Biochemist: The target is the delta subunit of DNA polymerase III from Alphaproteobacteria, possibly just one domain, and the binder is a nanobody. Where do they meet?

Target sequence: MSELFSLVAELRRPRLLIRAARAGLQEYNRNRDLKRLTRLADAPSPDRALRLLIEEEARIEATRKAGEAGYSLSRHIELLIAMMGELRLLPRPNGA

Starting nanobody: EVQLVESGGGLVQAGGSLRLSCVASGIDLEDHPMAWYRQPPGNERDWVATIEGPNPYYADSVKGRFTVSRDNAKNTLYLQMNSLEPEDTATYYCWDSDENIWGQGTLVTVSS

Structural biologist: At two target stretches, R88 to P93 and D42 to P46, plus N29 to N31, all mixing helix and loop. Numbering is sequential along each chain, with no antibody scheme. All structures and outcomes here are computational predictions, not measurements.

Biochemist: Each trial changes the best binder so far, the parent sequence. What does W95H do?

Structural biologist: Predicted affinity falls sharply. The CDR3 tryptophan lies against target L89, L90 and P91. Histidine yields no reliable pose, perhaps because it is too small and polar for that hydrophobic patch.

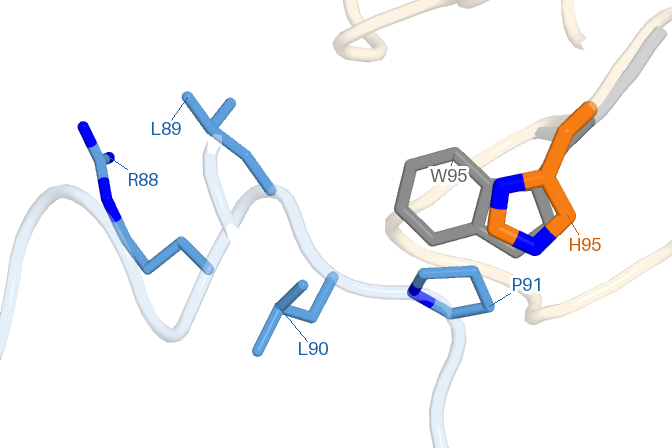
W95H beside target L89, L90 and P91, with the old side chain gray, the new one orange and target residues blue. Here and below, any dashes link polar atoms that lie close in one sampled model; the text follows the consensus of the predictions, so the two can differ.

Biochemist: And P56V with S97L?

Structural biologist: Predicted affinity decreases greatly. Binder P56 grazes target N31, and S97 makes a backbone hydrogen bond to target R92. The variant cannot be placed confidently, and neither change can be singled out.

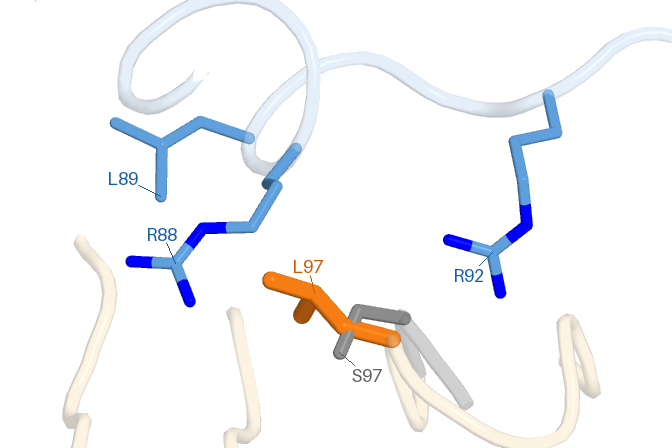
S97L near target R88, L89 and R92.

Biochemist: What about D28T with D98E?

Structural biologist: Predicted affinity rises, and both enter the parent sequence. Position 28 has no stable contact either way. Binder D98 only brushes target R92, whereas E98 makes a backbone hydrogen bond to it. That may help, but the two changes are not tested separately.

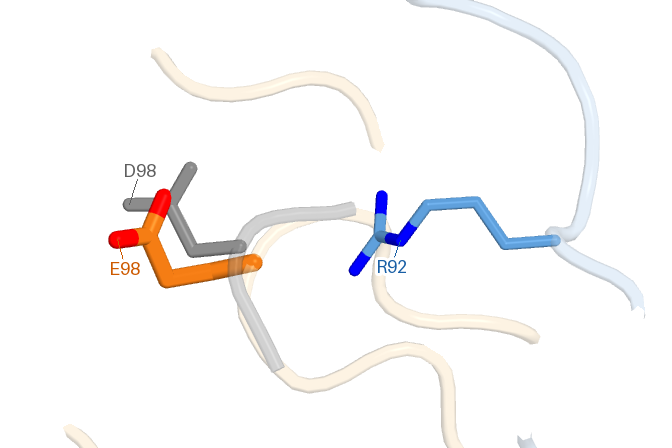
D98E beside target R92.

Biochemist: P33D together with P56V?

Structural biologist: There is a large fall in predicted affinity. Binder P33 rests on target L89, and P56 skims target N31; afterwards there is no dependable pose. A charge beside leucine is plausibly unfavorable, though the valine may contribute.

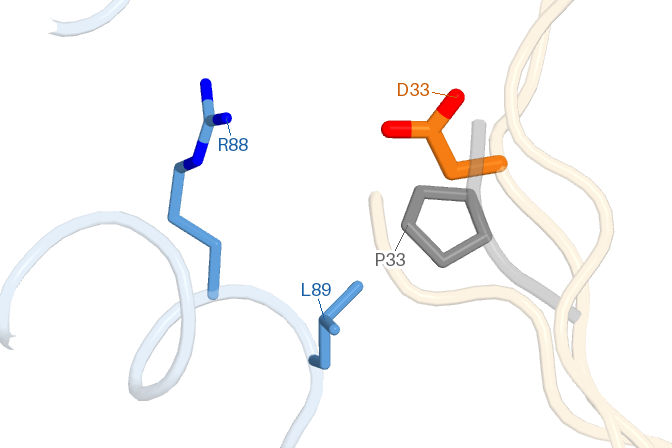
P33D near target R88 and L89.

Biochemist: How does E30S fare, in CDR1?

Structural biologist: Predicted affinity increases, so it joins the parent sequence. Neither side chain touches the target steadily. Binder Y57 gains packing against target L89, but the contacts offer no direct explanation.

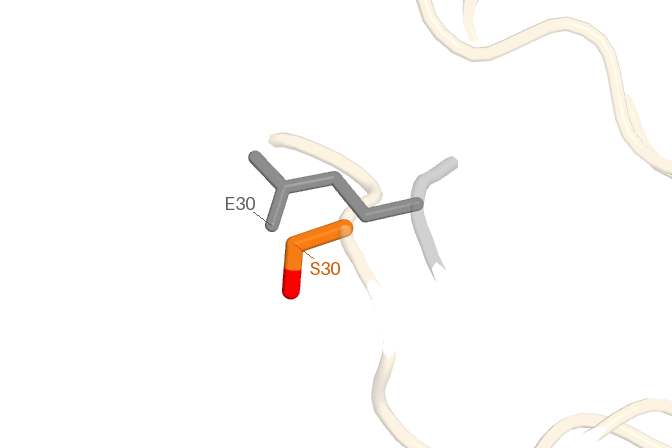
E30S, with no target residue close enough to draw.

Biochemist: And P56S?

Structural biologist: Predicted affinity is about level, so proline stays. Either residue merely grazes target N31. A salt bridge forms between binder K63 and target D42 without evident benefit.

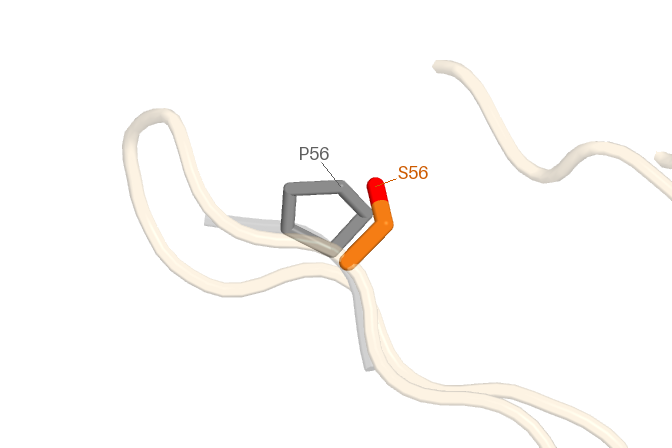
P56S, with no target residue within drawing range.

Biochemist: What happens with S97D?

Structural biologist: Predicted affinity falls steeply. Aspartate keeps the backbone hydrogen bond to target R92 and adds a salt bridge, while binder Y57 loses target L89. The cost of stripping water from the carboxylate may outweigh the new attraction.

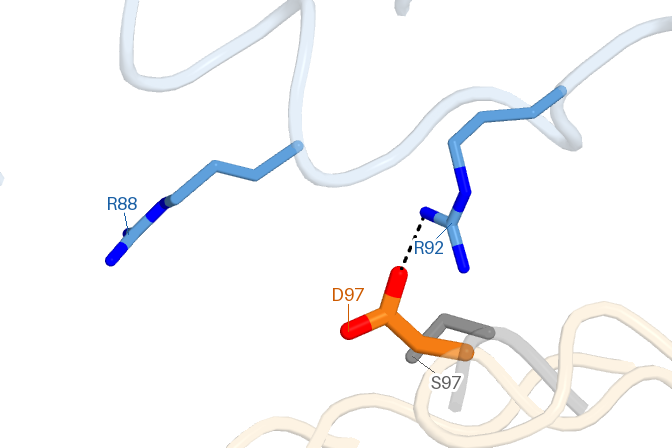
S97D near target R88 and R92.

Biochemist: What about W95F?

Structural biologist: It brings a large decrease in predicted affinity. Of target L89, L90 and P91, phenylalanine retains only P91, and binder P33 and Y57 also lose L89. Contacts gained by binder D60 and E98 do not compensate. The patch seems to need tryptophan's broad double ring.

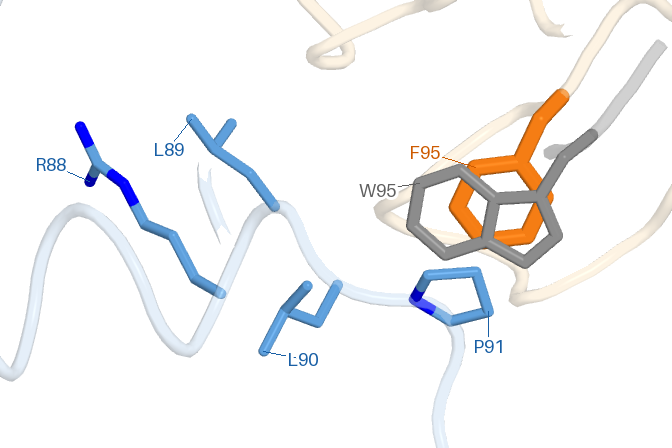
W95F beside target L89, L90 and P91.

Biochemist: And P56L with S97H?

Structural biologist: Predicted affinity decreases sharply. Leucine gains a backbone hydrogen bond to target N31. Histidine keeps the backbone bond to target R92, adds another hydrogen bond there and leans on R88. Binder Y37 and N55 gain hydrogen bonds too, but P33 loses target L89. Extra polar contacts may be a poor trade for that packing.

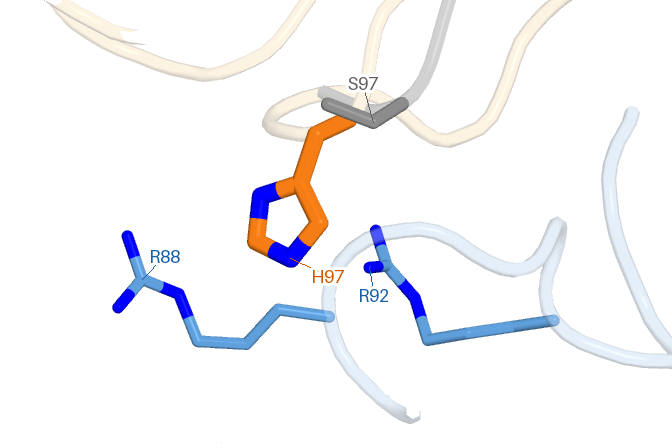
S97H near target R88 and R92.

Biochemist: P33T by itself?

Structural biologist: Predicted affinity falls. Threonine scarcely reaches target L89, where proline sits snugly, and binder Y57 loses that leucine as well. Proline's nonpolar ring probably fits it better.

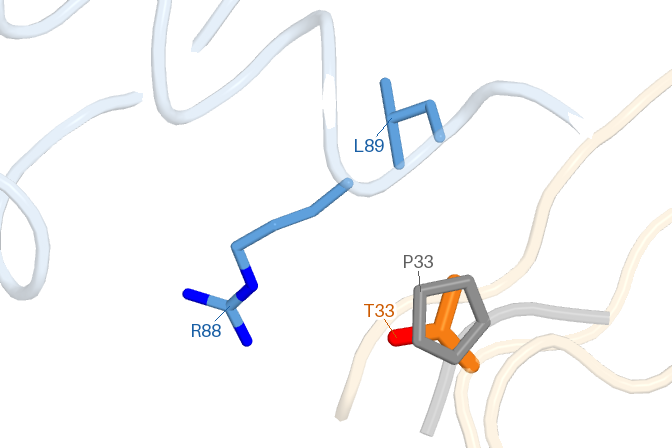
P33T beside target R88 and L89.

Biochemist: How about Y57T with S97P?

Structural biologist: Predicted affinity falls a long way. Tyrosine lies against target R30, N31 and L89; threonine hydrogen-bonds to R30 and touches N31 and A43. Proline meets target L89, but the bonds from binder positions 97 and 100 to target R92 disappear, despite added packing elsewhere. Proline lacks a backbone NH and may distort CDR3, though its effect is not isolated.

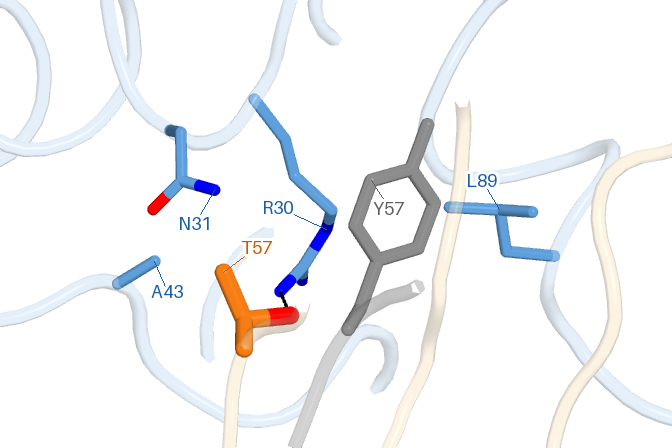
Y57T among target R30, N31, A43 and L89.

Biochemist: And P56S with N100E?

Structural biologist: The decrease in predicted affinity is large. Serine now makes a backbone hydrogen bond to target N31. Glutamate swaps asparagine's bond to the backbone of target R92 for a salt bridge, and binder S97 loses its own bond to R92. Since P56S alone is neutral, suspicion falls on glutamate, whose charged side chain cannot donate a hydrogen bond.

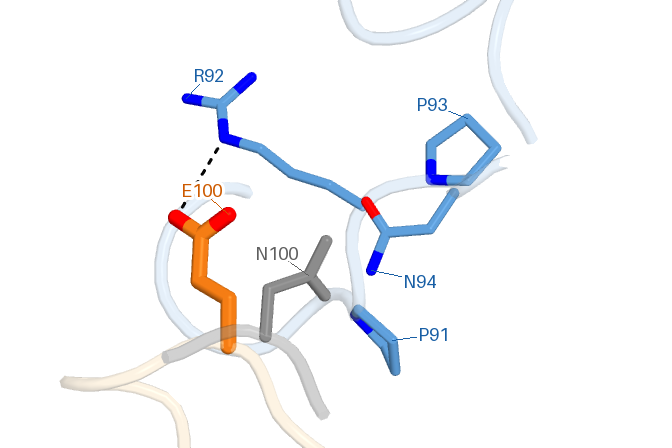
N100E near target P91, R92 and P93.

Biochemist: What do Y57L and S97Y do together?

Structural biologist: Predicted affinity falls heavily. In the parent sequence these positions contact target R30, N31, L89 and R92, but the variant has no trustworthy pose. Crowding at position 97 is one possibility.

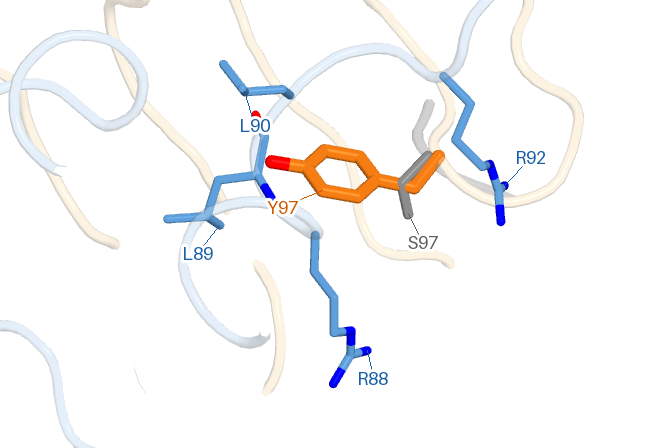
S97Y near target R88, L89, L90 and R92.

Biochemist: And Y57P?

Structural biologist: Predicted affinity decreases. Tyrosine's packing on target R30, N31 and L89 shrinks to a faint touch on R30. Binder D60 moves away from the like-charged target D42, but that apparently cannot make up for it.

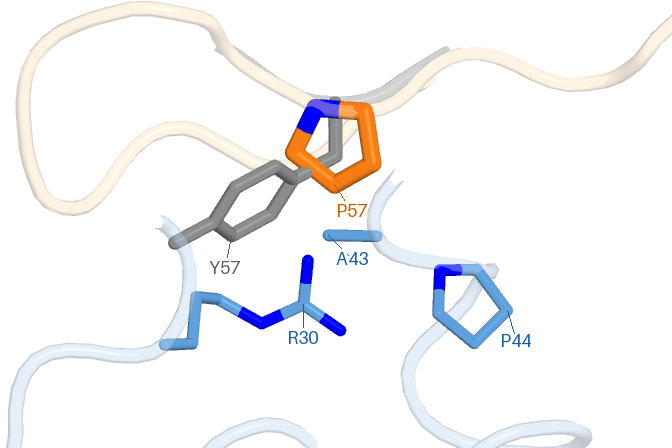
Y57P near target R30, A43 and P44, with the old binder laid onto the new pose.

Biochemist: And Y57S?

Structural biologist: Predicted affinity rises, and the parent sequence takes the serine. It gives up packing on target N31 and L89 but touches and hydrogen-bonds to R30. Binder P56 gains a backbone hydrogen bond to target N31, and binder K63 pairs with target D42. These polar links seem to more than replace the ring.

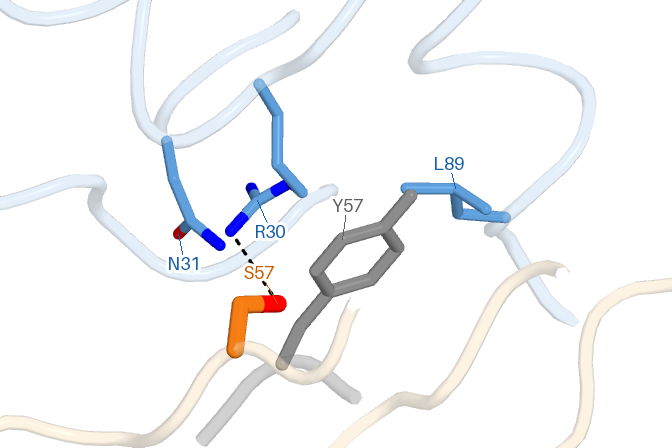
Y57S beside target R30, N31 and L89.

Biochemist: What about P54G?

Structural biologist: Predicted affinity is essentially unchanged, and the change is not kept. Neither residue at this CDR2 position holds a lasting contact with the target.

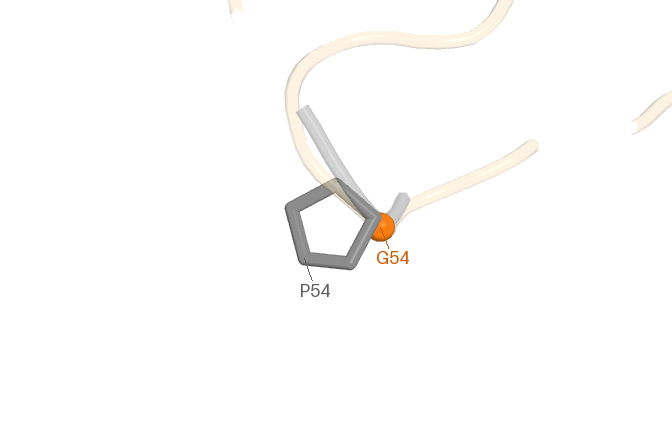
P54G, with no target residue near enough to show.

Biochemist: T50I with N100Y?

Structural biologist: Predicted affinity decreases steeply. Binder T50 just reaches target L89, while N100 lies against target R92 and bonds to its backbone. Both replacements are bulkier, but without a credible pose the cause stays open.

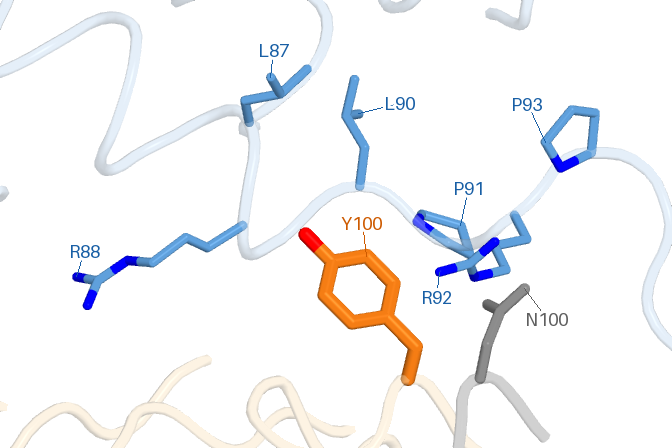
N100Y near target R88, L90, P91 and R92.

Biochemist: And T50S with S57V?

Structural biologist: A sharp fall in predicted affinity follows. Position 50 loses its light touch on target L89. Valine still meets target R30 but has no hydroxyl to keep the hydrogen bond. Either loss could matter.

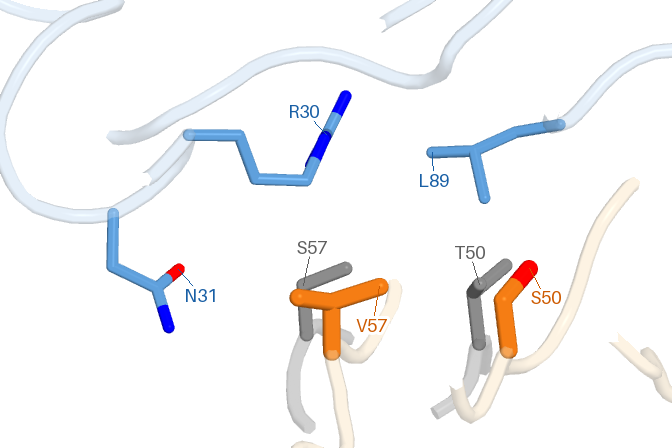
S57V and T50S near target R30, N31 and L89.

Biochemist: Which design comes out best overall?

Structural biologist: The one carrying D28T, E30S, Y57S and D98E. Its predicted affinity is far above the starting design's, and its interface is modelled confidently.

Final nanobody: EVQLVESGGGLVQAGGSLRLSCVASGITLSDHPMAWYRQPPGNERDWVATIEGPNPSYADSVKGRFTVSRDNAKNTLYLQMNSLEPEDTATYYCWDSEENIWGQGTLVTVSS

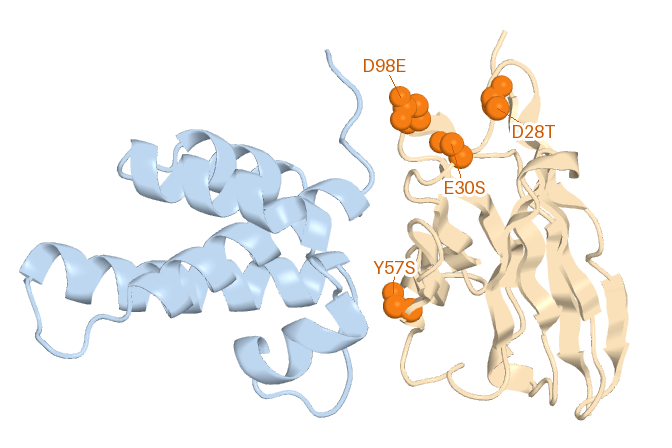
The final complex, with the target pale blue, the binder pale orange and side chains that differ from the start as orange spheres.

Biochemist: So what does this target want from a binder?

Structural biologist: The predictions favor nonpolar cover for target L89 to P91: tryptophan at binder position 95 and proline at 33, with Y37 and W102 against P91. At target R92, they favor the small, neutral S97 and N100 of the binder, with hydrogen bonds involving the backbone. At target R30, serine does best among the residues tried at binder position 57.

Other contacts are present but untested: binder W47 on target S45 and P46, and salt bridges from binder E52 and K63 to target R88 and D42, respectively.

The predictions argue against smaller rings at 95, polar replacements at 33 and proline at 57. Every variant altered at 97 or 100 also fares badly, although most carry a second change. An added salt bridge to target R92 is no guarantee of higher predicted affinity, while a change away from the interface, such as binder E30S, can raise it.